Q: The target is an archaeal aspartyl protease: MPELPFIFEYKNYPLVPIKFLSKERETPMLDALLDSGGDFIVIPYAIAKYLKLKLEKAGCVDTAGGETTLCKSILTMVIYDEKRKFIYENLEIHVSDRNDLPVLLGRHPIFEDHEIVFKKHENKLILQPI

The starting binder is a nanobody: EVQLVESGGGLVQAGGSLRLSCAASGFDRVFDAVDWYRQAPGKQRVVVASIIGERLKMYSNSVKGRFTISRDNAKNTVYLQMNSLKPEDTAVYYCAAMLFSDDDFDYYDYWGQGTQVTVSS

Predicted complex (target, then binder):
Amino acid sequence: MPELPFIFEYKNYPLVPIKFLSKERETPMLDALLDSGGDFIVIPYAIAKYLKLKLEKAGCVDTAGGETTLCKSILTMVIYDEKRKFIYENLEIHVSDRNDLPVLLGRHPIFEDHEIVFKKHENKLILQPI
Amino acid sequence: EVQLVESGGGLVQAGGSLRLSCAASGFDRVFDAVDWYRQAPGKQRVVVASIIGERLKMYSNSVKGRFTISRDNAKNTVYLQMNSLKPEDTAVYYCAAMLFSDDDFDYYDYWGQGTQVTVSS
């Protein structure tokens, strides 16, 4: 039998409930936005501060427009519902120097690890492990 | 001297609602983040809701959909609206507030003394 999928409600936005953990802290559950156009996970600066993340100085780059700086960091991400969870340990993510964005789930690692199905008529978002 | 004071606790029947407040005094700056924790008798303290800035709200799975965190910056107060209360929500509720510094990884934590919530069946 194939591994059970995550099935989330899909109303207006493709939101995935997650939590983040660092050595120091953890968040409660938050809704993160699937972003097929992005390569990596991007989080707001305030969430990095809340988690007390260390930013890699050598891993900071400006975006093409020059309006935003992204710096690398490492954390644990958990995707879960009432029945199951999946844990990404030592996950490289990017921290924005801004706070006017949601948590963005780019293609790595979730789109690489899951078949993602949008069933609009059923209001379902399905993450099927590959 | 910064003080956080929780209020709004009490005894309520299952299915009822309460609104907790966490008011800051002795400090005019708004907090960058506020958590609500709860501690049931004999259990560890756990976070149930957080607000970072004005819009980033997070909830534990056990309270999502029933509890709503909000803030009123003019009053320097954070609220926890608790609806559809269950006996398992019985606990002392604490607010914890954070002021981020300009340094990357520093902030100051402040804690209230707690307010008791009791939900009868």

A: All structures and outcomes here are model predictions, and none has been tested by experiment.

Q: What do the binder replacements D35L and F105M do?

A: The variant comes out far behind in the prediction. In the parent sequence, Asp35 in CDR1 forms a salt bridge with target Arg25 and a hydrogen bond with target Tyr50, while Phe105 in CDR3 rests against target Lys54. The variant cannot be placed reliably. Leucine cannot make those polar bonds, a plausible cause, though either replacement could be responsible.

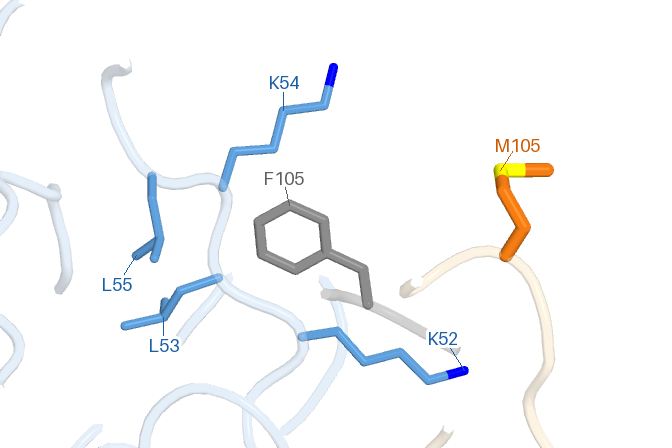
F105M overlaid on the parent's pose, with the old side chain gray, the new one orange, and target Lys52 through Leu55 blue. These views use one predicted model apiece and draw its polar contacts as dashes; the text goes by what most predictions agree on, which may be fewer bonds.

Q: What about G53L with Y107V?

A: This pair is computed to be favorable and becomes the parent sequence. Gly53 in CDR2 has no steady contact, whereas leucine reaches target Ala46 and Asn99. In CDR3, Val107 keeps the tyrosine's contact with target Lys52 but not Lys49, and binder Asn61 leaves target Tyr80. Leucine's added packing may outweigh those losses, but its share is not isolated.

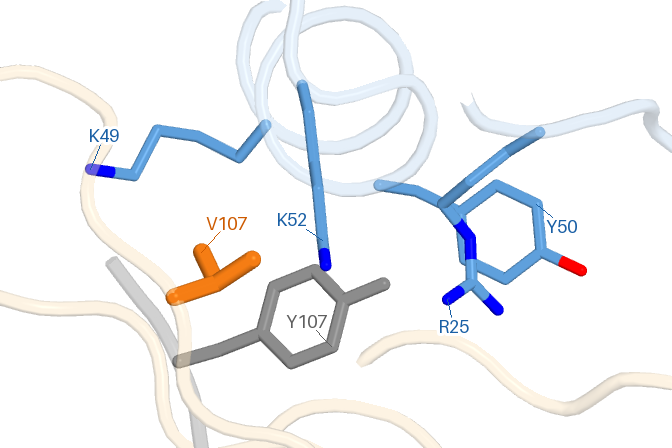
Y107V beside target Arg25, Lys49, Tyr50 and Lys52.

Q: How do A33V and L53P fare?

A: They are computed to be strongly unfavorable. In the parent, Ala33 grazes target Tyr50 and Leu53 lies against target Ala46 and Asn99; the variant has no dependable pose. Proline may distort CDR2, or the branched valine may crowd CDR1.

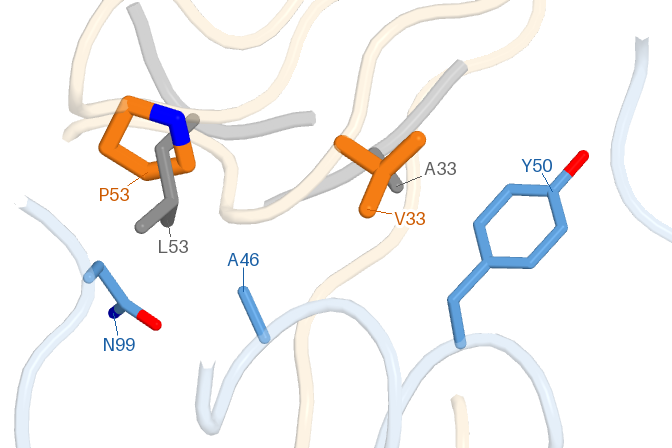
L53P and A33V with target Ala46, Tyr50 and Asn99.

Q: And M98I with V107N, both in CDR3?

A: The prediction is about level, so the parent sequence stays. Ile98 keeps methionine's contact with target Tyr50 but loses Arg25. Asn107 still meets target Lys52 and adds a hydrogen bond to the backbone of target Lys49. The loss and gain may offset each other.

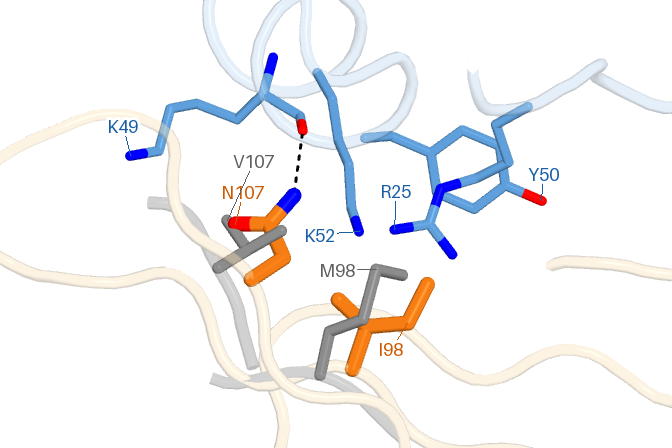
V107N and M98I with target Arg25, Lys49, Tyr50 and Lys52.

Q: What happens with D35A and D109N?

A: The variant falls far behind in the prediction, with no reliable placement. The parent's Asp35 packs against and hydrogen-bonds to target Tyr50, and Asp109 in CDR3 forms salt bridges with target Arg25 and Lys52. Removing both carboxylates probably suits this positively charged patch poorly.

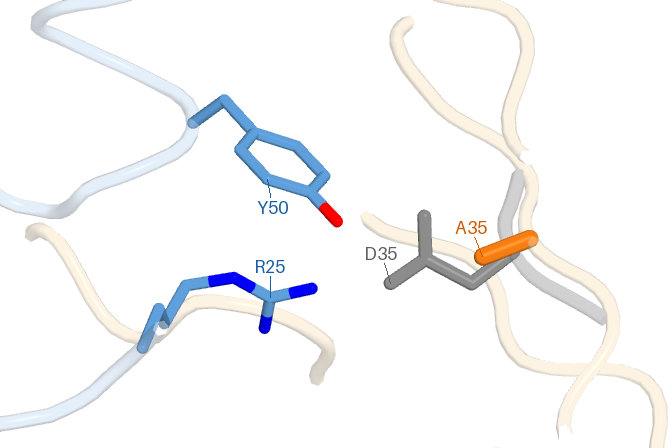
D35A overlaid on the parent's pose, near target Arg25 and Tyr50.

Q: What of M98T with F100Y?

A: That combination is computed to be highly unfavorable. In the parent's CDR3, Met98 touches target Arg25 and Tyr50, and Phe100 covers Ala46, Lys49 and Tyr50 on the target's helix. No trustworthy pose remains. Threonine may be too short and polar, or tyrosine's hydroxyl may lack room.

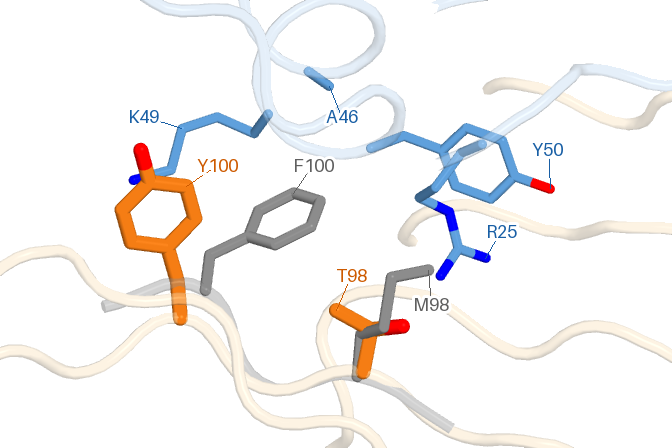
F100Y and M98T overlaid on the parent's pose, with target Arg25, Ala46, Lys49 and Tyr50.

Q: How about M58I and F105D?

A: They come out far behind in the prediction. Met58 in CDR2 spans target Thr27, Pro28 and Leu30, and isoleucine loses Thr27. Phe105's packing against target Leu55 gives way to aspartate grazing target Lys54. Binder Ser50 also leaves target Pro28, and binder Tyr59 loses its backbone hydrogen bond with target Met29. Branching close to the backbone at position 58 may disturb the fit along this target strand, though the new charge could also matter.

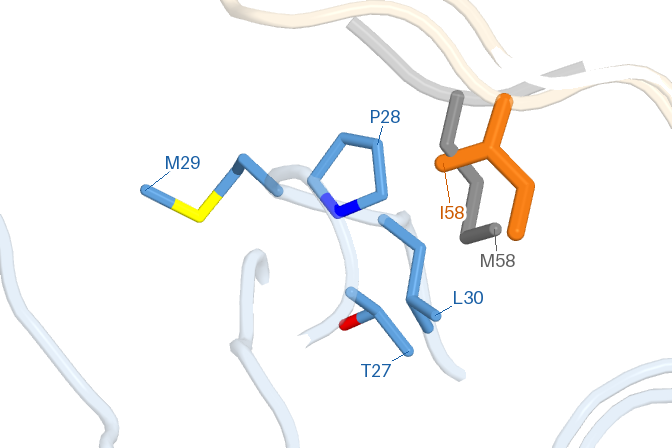
M58I beside target Thr27, Pro28, Met29 and Leu30.

Q: What do V34A and L56I do?

A: This variant comes out ahead in the prediction, and both replacements enter the parent sequence. Neither residue at position 34 in CDR1 steadily contacts the target, and Ile56 in CDR2 meets target Ile47 as leucine does. The contacts do not explain the gain.

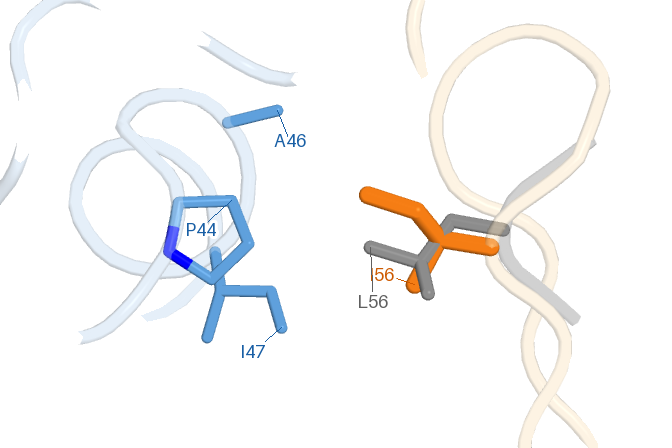
L56I beside target Pro44, Ala46 and Ile47.

Q: And S50Y with F105M?

A: The pair is computed to be strongly unfavorable, leaving the pose uncertain. In the parent, Ser50 in CDR2 touches target Pro28 and hydrogen-bonds to target Tyr50, while Phe105 lies against target Tyr45, Lys49, Leu53 and Leu55. An aromatic ring may not fit in serine's space, and methionine may pack less well than phenylalanine.

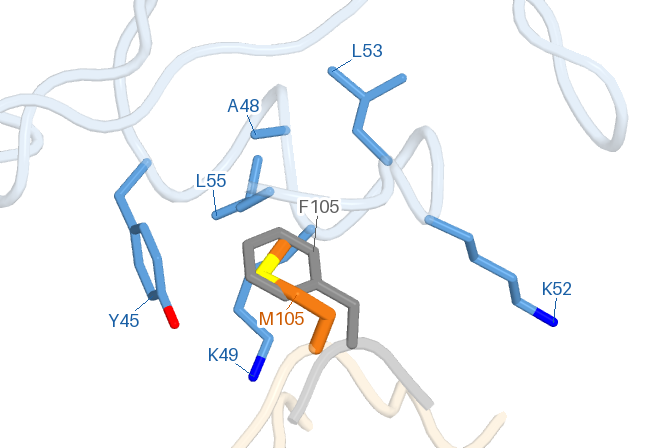
F105M with target Tyr45, Lys49, Leu53 and Leu55.

Q: What about F105Y with D109Q?

A: They are computed to be roughly neutral and are not kept. Tyr105 retains target Leu53 and Leu55, trades Tyr45 and Lys49 for Lys54, and hydrogen-bonds to the Leu55 backbone. Gln109 replaces the salt bridges to target Arg25 and Lys52 with a hydrogen bond to Arg25. Binder Asp35 now pairs with that arginine, and binder Ser50 packs against target Tyr50, which may compensate.

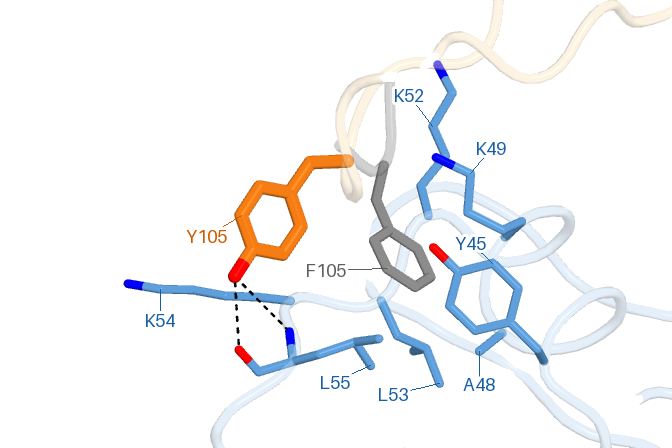
F105Y with target Tyr45, Lys49, Leu53, Lys54 and Leu55.

Q: How do Y59G and F100R fare?

A: In the prediction they come out far behind, and the pose shifts. Arg100 abandons phenylalanine's site on target Ala46, Lys49 and Tyr50 for target Tyr45 and the Asp97 backbone. Gly59 loses the backbone bond to target Met29, and binder Val47 and Met58 lose packing nearby, despite new contacts elsewhere. The helix face may prefer a nonpolar ring, and glycine may loosen CDR2.

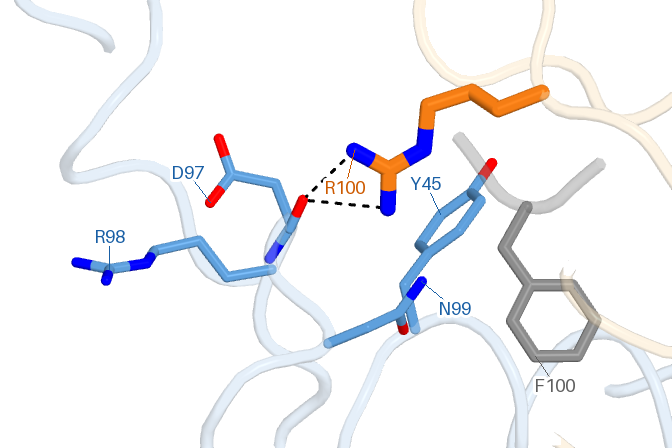
F100R with the parent overlaid on the new pose, near target Tyr45, Asp97, Arg98 and Asn99.

Q: What happens with S50M and D109Q?

A: The result is computed to be highly unfavorable. Met50 touches target Pro28 and Tyr50 without serine's hydrogen bond, and Gln109 again trades its salt bridges for a hydrogen bond to target Arg25. Some packing appears elsewhere, but binder Asp35 loses hold of target Tyr50. Since D109Q also occurs in a neutral variant, methionine's bulk is the likelier cause.

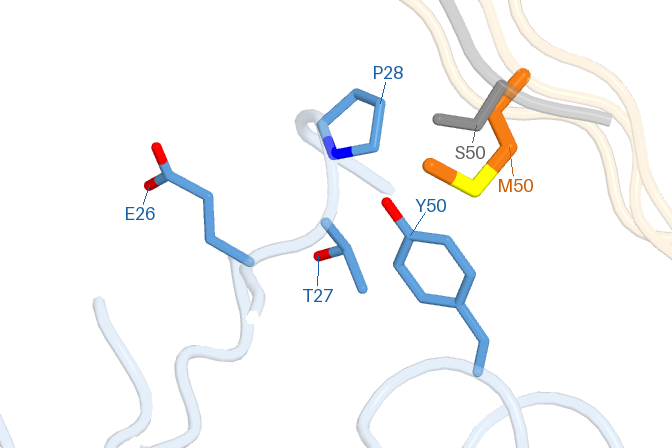
S50M beside target Glu26, Thr27, Pro28 and Tyr50.

Q: And I56R with D109L?

A: This variant is computed to be favorable and becomes the parent sequence. Arg56 keeps the contact with target Ile47, adds Pro44, and hydrogen-bonds to the backbones of target Asn99 and Leu101. Its long stem can pack while its tip donates hydrogen bonds, which plausibly helps, although the replacements are not separated. Leu109 gives up aspartate's salt bridges and only brushes target Arg25. Meanwhile, binder Asp35 gains a salt bridge to that arginine, and binder Ser50 gains packing against target Tyr50.

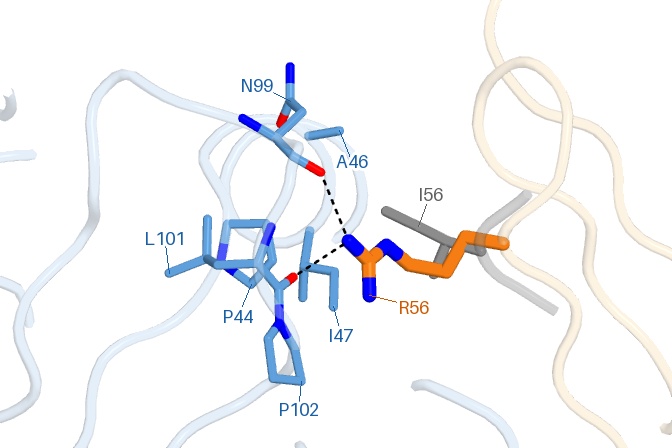
I56R with target Pro44, Ile47, Asn99 and Leu101.

Q: What of Y59G with V107Q?

A: The pair lands far behind in the prediction, with no credible pose. The parent's Tyr59 bonds backbone to backbone with target Met29, and Val107 touches target Lys52. Glycine could make that bond too, so its flexibility may be the problem. The earlier tolerance of asparagine at 107 also points toward Y59G, without proving it.

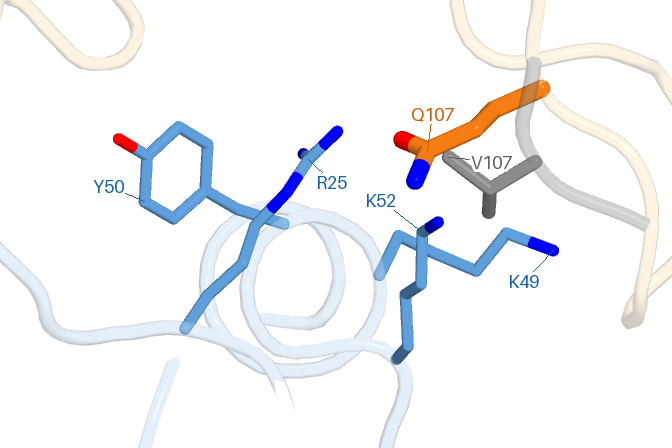
V107Q beside target Arg25, Lys49, Tyr50 and Lys52.

Q: How about I52T and R56G, both in CDR2?

A: They are computed to be strongly unfavorable, and the binder docks differently. Ile52 sits on target Ala46, Ile47 and Tyr50, whereas Thr52 lies by target Met29, Leu30 and Asp31, hydrogen-bonding to the aspartate. Gly56 loses all of arginine's contacts and merely skims target Met29. Together they probably remove much of CDR2's grip on the helix.

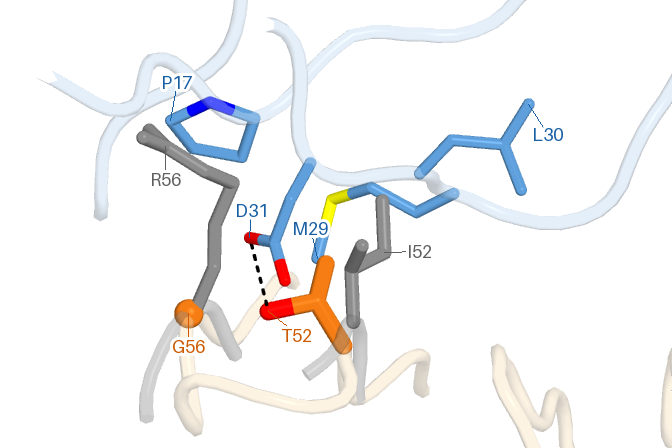
I52T and R56G with the parent overlaid on the new pose, near target Pro17, Met29, Leu30 and Asp31.

Q: What do S50V and F105T do?

A: They come out about even in the prediction, and the parent sequence stands. Val50 keeps serine's packing against target Pro28 and Tyr50 without the hydrogen bond, suggesting that small size matters more here. Phe105 has no steady contact in this parent, and threonine only grazes target Lys49. Binder Tyr59 loses its bond to target Met29, so that bond appears dispensable in this setting.

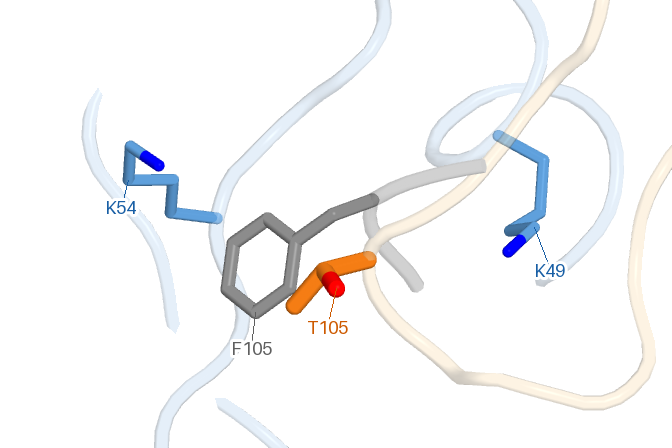
F105T near target Lys49 and Lys54.

Q: And M58W with F105E?

A: This variant is computed to be very unfavorable and cannot be placed with confidence. Tryptophan may be too large for Met58's site against target Thr27, Pro28 and Leu30. Phe105 has no steady contact to lose, though glutamate's charge could contribute.

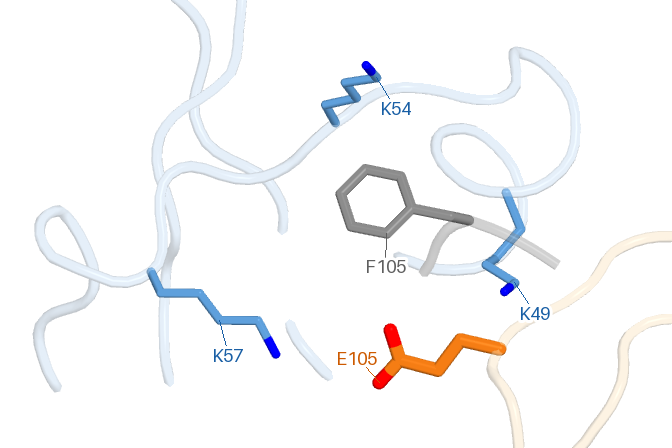
F105E overlaid on the parent's pose, near target Lys49, Lys54 and Lys57.

Q: Which design is best overall?

A: It carries V34A, G53L, L56R, Y107V and D109L, and comes out far ahead of the start in the prediction, with a confidently modelled interface. Its sequence is: EVQLVESGGGLVQAGGSLRLSCAASGFDRVFDAADWYRQAPGKQRVVVASIILERRKMYSNSVKGRFTISRDNAKNTVYLQMNSLKPEDTAVYYCAAMLFSDDDFDVYLYWGQGTQVTVSS

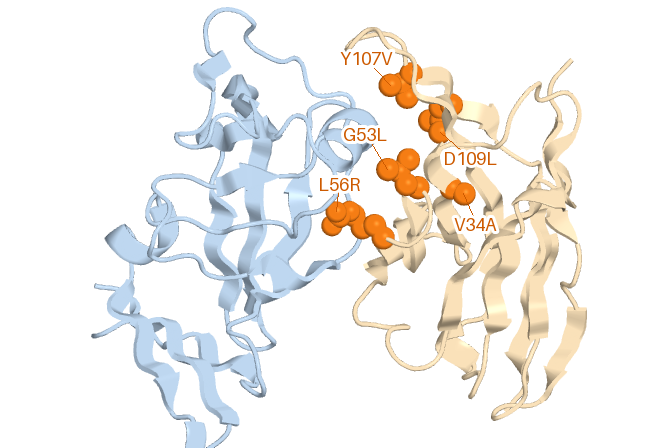
The whole final complex, with the target pale blue, the binder pale orange, and side chains that differ from the start as orange spheres.

Q: What does this target want from a binder?

A: The predictions favor nonpolar cover for the target's helix at Ala46, Ile47 and Tyr50, supplied by binder Ile52, Leu53, Met98 and Phe100. Around that core, they favor aspartate at binder position 35 for target Arg25 and Tyr50, a small residue at 50, and arginine at 56 reaching the target's loop backbone. Flexible Met58 and its neighbor Tyr59 line the target from Thr27 to Leu30. Binder positions 105, 107 and 109 accept several kinds of side chain.

Because the replacements come in pairs, what to avoid is an inference. The predictions disfavor bulk at 50, branching or a large ring at 58, glycine at 56 or 59, proline at 53, losing the acid at 35, and more polar residues at 52 or 100.